Student: The target is a DUF6907 domain-containing protein from Nocardia.

Target sequence: MLVCPEWCVDHREAPDASAPDEDAAHWGPKRTLVIPPPPGADETSVVVQACAFDDFGSRWCCVDLVLPDEDWVQLPQSLAYRAATLLVSAADTCDAVGAVAGPCPSWCESGRRAHPDDGSALHSSQKTLLRSDEPSERDLLSVQVFADDEKGARTTNIDLWLQSGVVTLTADQARLLAGLIQDEAKRLPPVKR

Starting minibinder: MRRSRAEKYRKKRRRRRTQDEIIDEFAEAIEAGRWAEAKRNHKFSEAQIDRLAMLALSRLANR

A model of the two together, with the target as the first chain:
Amino acid sequence: MLVCPEWCVDHREAPDASAPDEDAAHWGPKRTLVIPPPPGADETSVVVQACAFDDFGSRWCCVDLVLPDEDWVQLPQSLAYRAATLLVSAADTCDAVGAVAGPCPSWCESGRRAHPDDGSALHSSQKTLLRSDEPSERDLLSVQVFADDEKGARTTNIDLWLQSGVVTLTADQARLLAGLIQDEAKRLPPVKR
Amino acid sequence: MRRSRAEKYRKKRRRRRTQDEIIDEFAEAIEAGRWAEAKRNHKFSEAQIDRLAMLALSRLANR
Repeated sequence: MLVCPEWCVDHREAPDASAPDEDAAHWGPKRTLVIPPPPGADETSVVVQACAFDDFGSRWCCVDLVLPDEDWVQLPQSLAYRAATLLVSAADTCDAVGAVAGPCPSWCESGRRAHPDDGSALHSSQKTLLRSDEPSERDLLSVQVFADDEKGARTTNIDLWLQSGVVTLTADQARLLAGLIQDEAKRLPPVKR
Repeated sequence: MRRSRAEKYRKKRRRRRTQDEIIDEFAEAIEAGRWAEAKRNHKFSEAQIDRLAMLALSRLANR
């Protein structure tokens, strides 16, 4: 029988009493980034949570990222750190761009194509994928930077896609989320050699 | 080797459409003249829909 991780605050016992260490699960405290809505819109959030899953005396640990409607992804420790790095890099990309509409940002993939010349534009970076090492698994998440030009102003945002849901983050929110991910990843045991 | 333990023992998860599948759905809706209906049938913000529409139009242009 595996002992609860030190960070465990909730767990599920194995469903088959004859296999008591099969399909057990453990959860740490939820850490929530709340994204304040614009007026008239619904609030959204991202939950970050350490998890462990047991199989025949072995334990697999991950960081769970959860959007509303149970859209989630599970990141082993190394991939959780890489996800945090992608978010910080996207935030740095946003910060390098000014707040005034003008020429395409250097990272703009949409700028290689024709843009409307009516003073509005939508610029997108290349999408950055985080992939599992498992060949049959879907991409775990993606990060993409957008710049939206309207009425002479430029606003940047980061879209974080999990499975089918998206959260739109400012640079500051992406850094806060990266910090939550790193903090929960540190709770997980290091990968042994 | 065996399948990932994560796949075997993860909490239950409904199958969901990926971003790529959603972009393809939007591209099909644009071609069929059903864009207004398609965008009302999602939980995305207007800004997120505009970004998805741009990505869908890019896919149509690259066929």

The complexes discussed here are modeled, so every structure and binding outcome is a prediction rather than a measurement.

The first trial is R16K+R17P. Binder Arg16 hydrogen-bonds with target Asp69 and Arg138 and rests on Gln163, while binder Arg17 grazes target Gln163 and Ser164. What happens?

Tutor: The pair comes out ahead in the prediction and becomes the parent sequence, the best so far. Lys16 keeps those contacts and adds a hydrogen bond to target Glu70's backbone, and Pro17 settles against target Ser164. A snugger loop may outweigh the lost salt bridge between binder Lys43 and target Asp69.

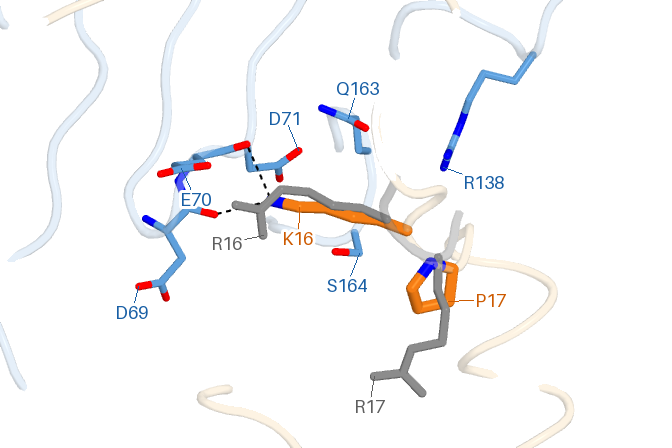
R16K+R17P, with old side chains gray, new ones orange, and target residues including Glu70 and Ser164 blue. Throughout, dashed lines are the polar contacts of just the one model drawn; the text follows the consensus of the predictions, so the two can differ.

Student: What about Q48L+L55Y? Gln48 lies against target Val166 and hydrogen-bonds to Thr168; Leu55 skims target Gln144 and Phe146.

Tutor: This comes out behind, so the parent sequence stays. The binder shifts, and Tyr55 reaches target Leu122 and Ser124. Leucine cannot hydrogen-bond to target Thr168, which may be the cost.

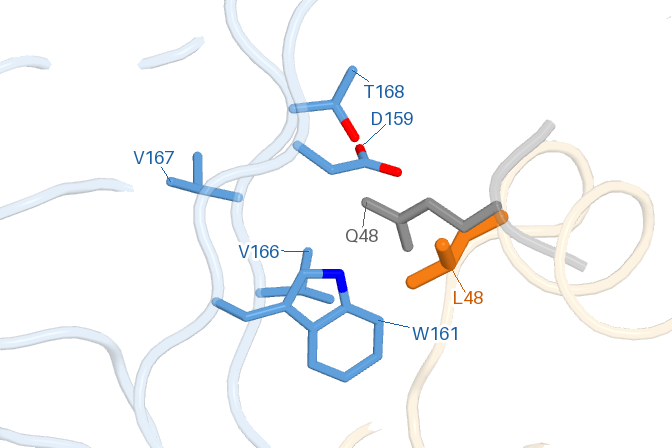
Q48L beside target Val166 and Thr168.

Student: And K11I+P17K? Lys11 has no stable contact, and Pro17 sits on target Ser164.

Tutor: The prediction puts it behind. Ile11 finds no partner, and Lys17 only brushes the target. Losing proline's packing could contribute, as could placing positive charge near target Arg138.

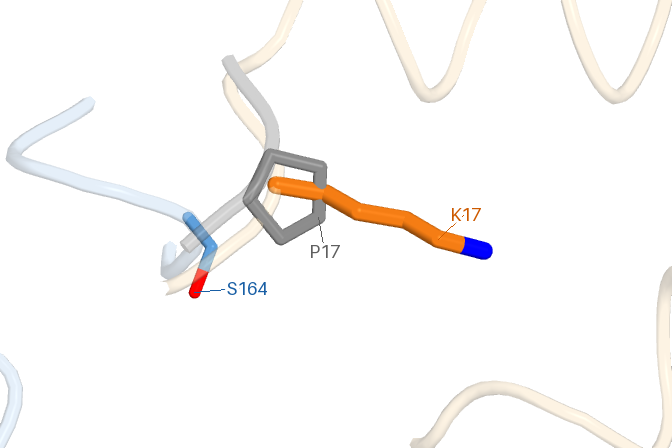
P17K beside target Ser164.

Student: Q19N+I22S changes the binder's first helix. Both old residues lean on target Trp161; Gln19 also hydrogen-bonds to target Lys127, and Ile22 touches target Ser164.

Tutor: It comes out far behind. Asn19 keeps its contacts, but Ser22 hardly reaches the tryptophan, and the binder moves. The likeliest cause is losing isoleucine's nonpolar bulk against that ring.

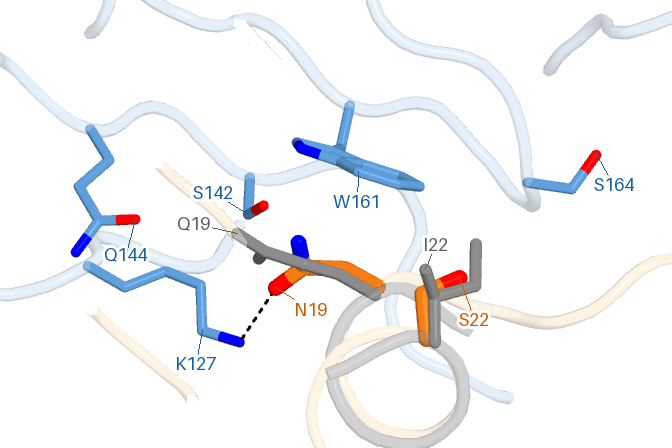
Q19N+I22S near target Lys127, Trp161 and Ser164.

Student: How does Y9T+Q48M fare? Tyr9 grazes target Trp60, and Gln48 meets target Val166 and Thr168.

Tutor: It falls behind the parent sequence. In a shifted pose, Thr9 makes only glancing contacts. Met48 stays on target Val166 but, like leucine, loses the Thr168 hydrogen bond, again suggesting that packing alone is insufficient there.

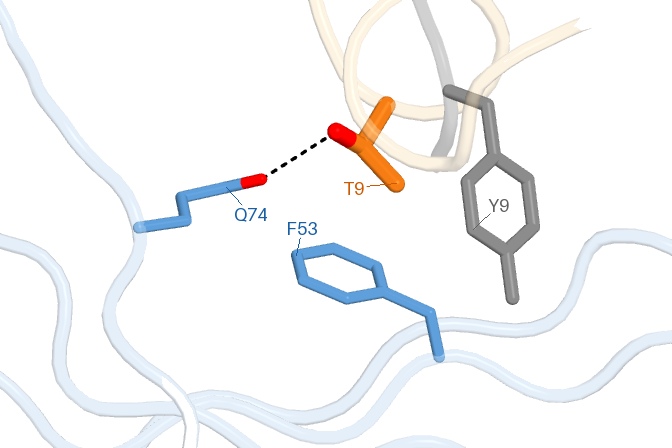
Y9T near target Phe53 and Gln74, with the old binder overlaid on the new pose.

Student: In R13M+L52V, Arg13 starts against target Trp72, and Leu52 against target Trp161. What follows?

Tutor: The prediction is about level, and the parent sequence stays. The binder shifts, with Met13 touching target Glu70 and Trp72 while the shorter Val52 nearly loses target Trp161. A gain and a loss may cancel.

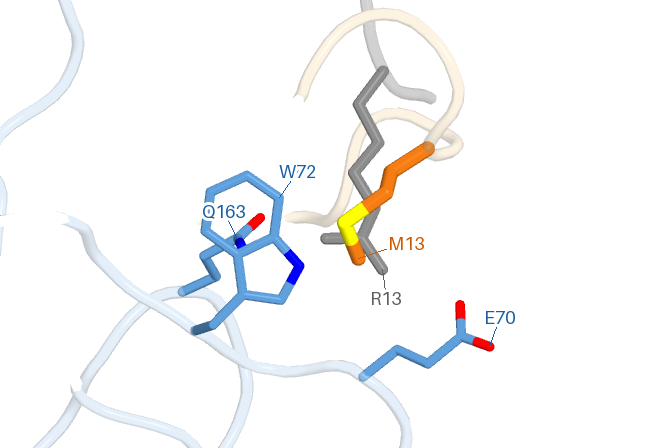
R13M beside target Glu70 and Trp72.

Student: What of P17T+L55F? Pro17 rests on target Ser164, and Leu55 lightly touches target Gln144 and Phe146.

Tutor: It roughly ties and is not kept. Phe55 presses against target Phe146, but binder Met54 loses that ring, and Thr17 sits more loosely than proline. Packing seems to be traded rather than added.

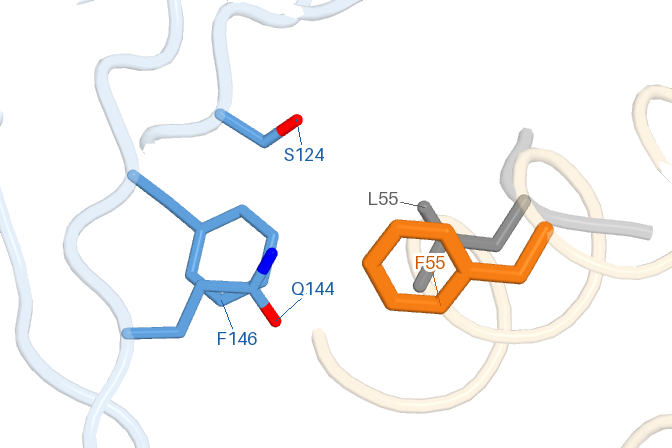
L55F near target Ser124, Gln144 and Phe146.

Student: R5K+K8R alters the binder's N-terminal loop. Arg5 has no lasting partner, and Lys8 skims target Asp55 and Trp60.

Tutor: The outcome is essentially unchanged, as is the parent sequence. Lys5 forms a salt bridge with target Asp23, and Arg8 with target Glu22 and Asp55. On a flexible loop, such pairs may scarcely repay the cost of shedding water.

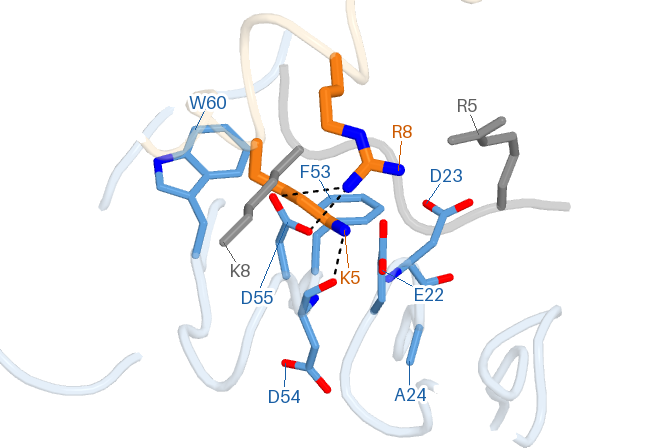
R5K+K8R near target Glu22, Asp23 and Asp55, with the old binder overlaid on the new pose.

Student: And R2I+A61P, near the binder's ends? Neither Arg2 nor Ala61 holds a consistent contact.

Tutor: That comes out about even and is set aside. Neither new residue engages the target, and a salt bridge between binder Arg10 and target Glu137 brings no evident benefit.

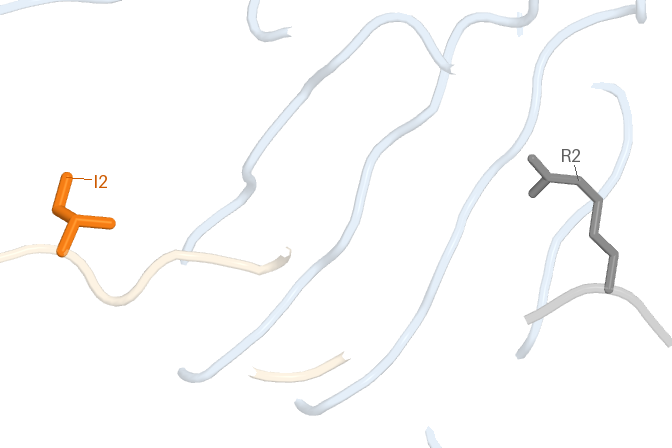
R2I, with the old binder overlaid on the new pose and no target residue nearby.

Student: S4E+R40A changes Ser4 in the loop and Arg40 in the second helix, both without stable target contacts. The result?

Tutor: It comes out ahead in the prediction, and both mutations enter the parent sequence. Neither new residue has a steady partner, though the backbone of binder Pro17 gains hydrogen bonds to target Arg138 and Ser164. Reducing the binder's large positive charge might help, but contacts at the mutated sites don't explain it.

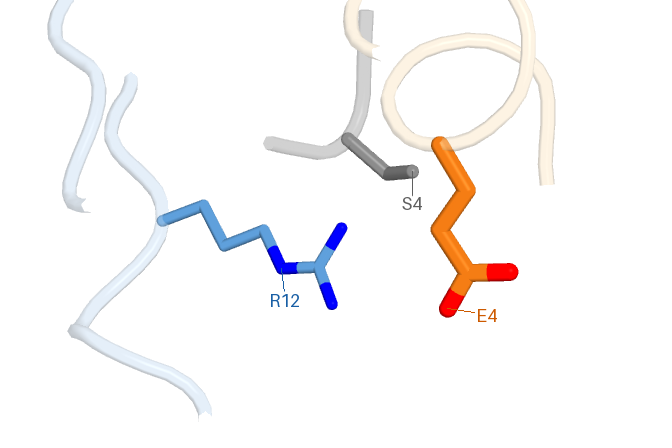
S4E near target Arg12.

Student: What about E4P+I22T? Glu4 is unengaged, while Ile22 lies against target Trp161 and Ser164.

Tutor: This one lands behind. Neither replacement holds the target, and binder Pro17 loses its new hydrogen bonds. Threonine is branched like isoleucine, but probably too small and polar for this patch.

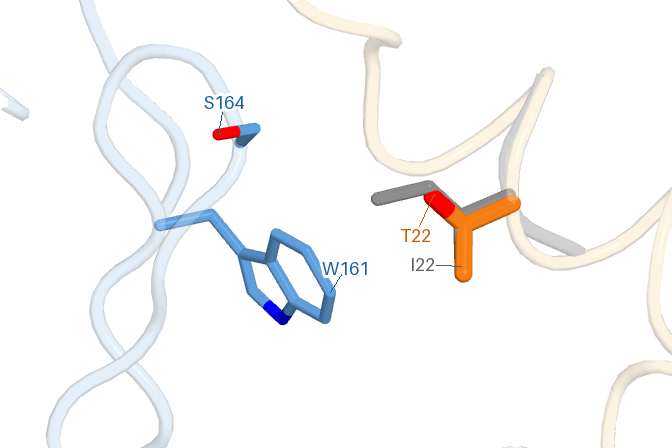
I22T beside target Trp161 and Ser164.

Student: In R10G+D50K, Arg10 starts on target Gln74, and Asp50, in the third helix, just grazes target Leu122.

Tutor: The prediction places it ahead, making it the parent sequence. Lys50 lies along target Leu122 and forms a salt bridge with Asp148, which suits a long chain with a positive tip. Gly10 has no stable contact, but the pose changes and binder Arg2 reaches target Asp10, His11 and Trp27. Either mutation could be responsible.

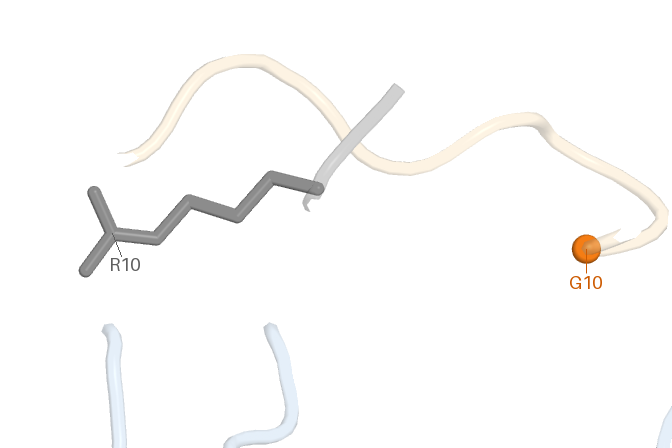
R10G, with the old binder overlaid on the new pose and no target residue nearby.

Student: And K11L+M54F? Lys11 lacks a regular partner; Met54 nestles among target Ser110, Leu122 and Phe146.

Tutor: It finishes about level, so neither mutation is kept. Leu11 gains target Phe53, while Phe54 misses target Phe146. The binder shifts and its Arg2 swaps its recent partners for target Trp60, suggesting that this loop has comparable alternative placements.

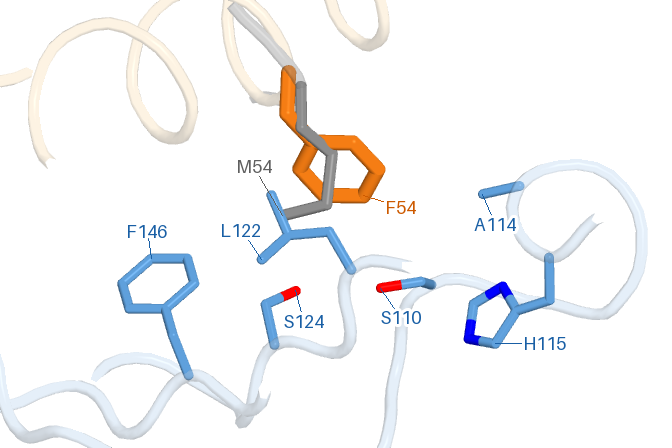
M54F near target Ser110, Leu122 and Phe146.

Student: How about R5M+I22H? Arg5 now rests on target Phe53 and Trp60, and Ile22 on target Trp161 and Ser164.

Tutor: That pair comes out far behind. His22 retains only the tryptophan, Met5 makes faint contacts, and binder Arg2 loses its partners as the pose moves. Polar histidine may replace isoleucine poorly, though the loosened loop could matter too.

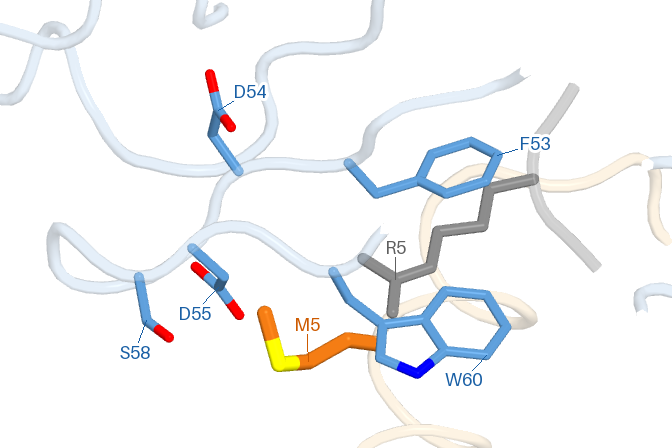
R5M near target Phe53 and Trp60, with the old binder overlaid on the new pose.

Student: What does Q19L+L55M do? Gln19 contacts target Lys127 and Trp161, and Leu55 brushes target Ser124, Gln144 and Phe146.

Tutor: It trails the parent sequence. Met55 remains peripheral, and Leu19 keeps the tryptophan but cannot hydrogen-bond to target Lys127. Binder Lys16 also loses its bond to target Glu70, so missing polar contacts are a plausible cause.

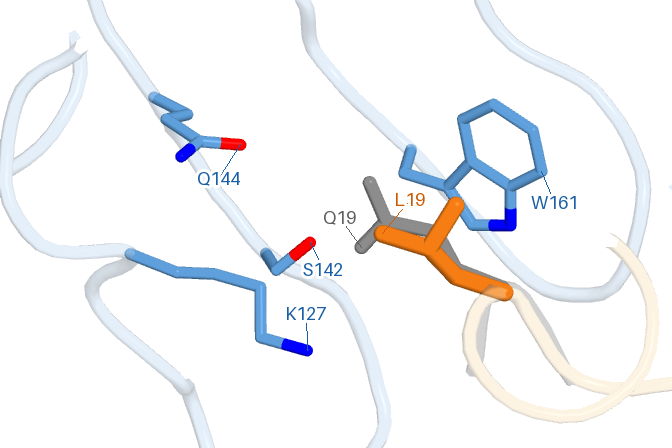
Q19L beside target Lys127 and Trp161.

Student: Consider R3M+Q48A. Arg3 forms a salt bridge with target Asp64, hydrogen-bonds to Trp27 and Gln49, and lies on Val66 and Trp72. Binder Gln48 meets target Val166 and Thr168.

Tutor: The prediction leaves it far behind. The binder shifts, Met3 merely grazes target Glu137, and Ala48 loses the hydrogen bond and most of its packing. Two separate anchors probably weaken together.

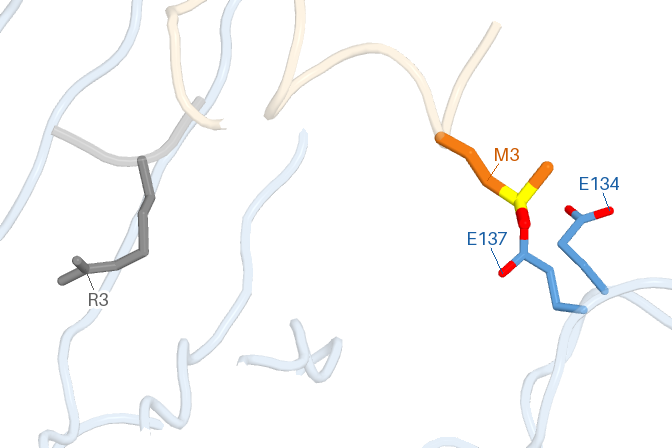
R3M near target Glu134 and Glu137, with the old binder overlaid on the new pose.

Student: And M1I+R15V? Met1 lightly touches target Lys30, as Arg15 does target Arg138.

Tutor: It comes out behind. Ile1's backbone hydrogen-bonds to target Lys30, and Val15 has no stable partner. These contacts don't account for the result.

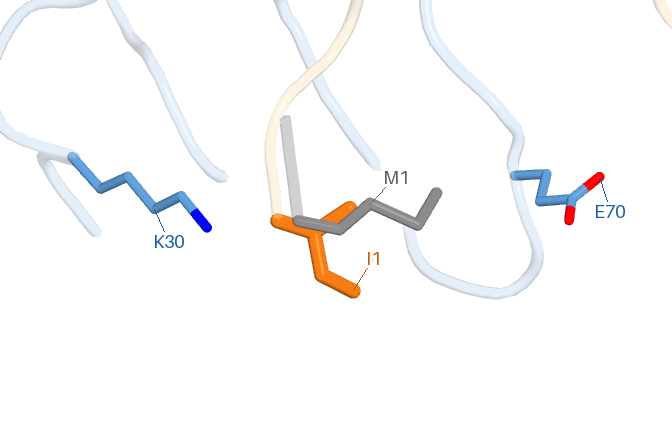
M1I near target Lys30 and Glu70.

Student: What about R5V+K50Q? Arg5 lies on target Phe53 and Trp60, while Lys50 engages target Leu122 and Asp148.

Tutor: The parent sequence stays ahead of it. Neutral Gln50 gives up the salt bridge and close packing, Val5 reaches only target Phe53, and binder Arg2 moves to target Trp60. The lost charge pairing may matter, but neither mutation is tested alone.

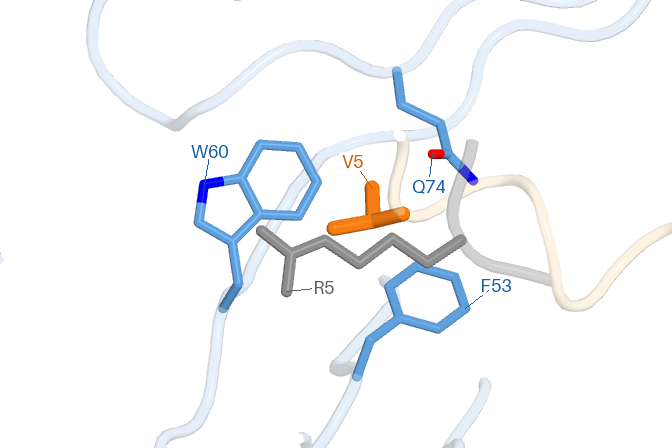
R5V beside target Phe53, Trp60 and Gln74.

Student: Which design is best overall?

Tutor: The one carrying R16K+R17P, S4E+R40A and R10G+D50K. It comes out far ahead of the start in the prediction, with a confidently modeled interface.

Its sequence: MRRERAEKYGKKRRRKPTQDEIIDEFAEAIEAGRWAEAKANHKFSEAQIKRLAMLALSRLANR

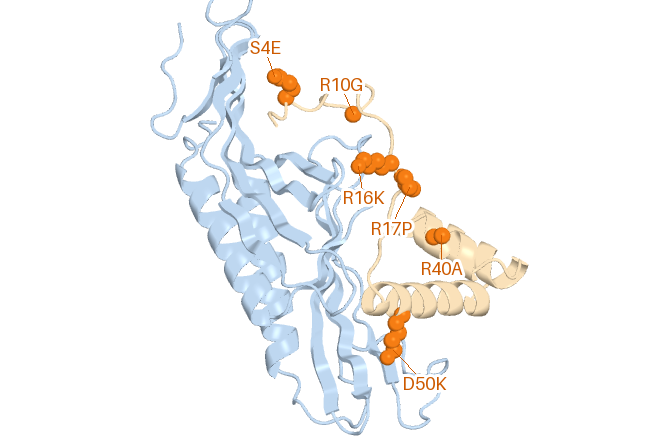
The final complex, with the target pale blue, the binder pale orange, and side chains that differ from the start as orange spheres.

Student: So what does this target want from a binder?

Tutor: Paired mutations make individual roles uncertain, but the predictions favor a nonpolar center edged with polar contacts. Binder Ile22, Phe44 and Leu52 cover target Trp161, and binder Met54 covers target Leu122 and Phe146. Glutamines at binder positions 19 and 48 both pack and hydrogen-bond, reaching target Lys127 and Thr168. Binder Asp20, Lys50 and Arg51 complement the charges of target Lys127, Asp148 and Asp159, respectively.

In the binder's loop, the predictions favor Lys16 and Pro17 beside target Ser164, with arginines at 3 and 5 lying against target aromatic rings and Arg3 pairing with target Asp64. Extra loop salt bridges or a larger ring at position 55 bring no reliable gain. What the predictions most consistently disfavor is a small or polar residue at 22, or side chains at 19 and 48 that cannot hydrogen-bond.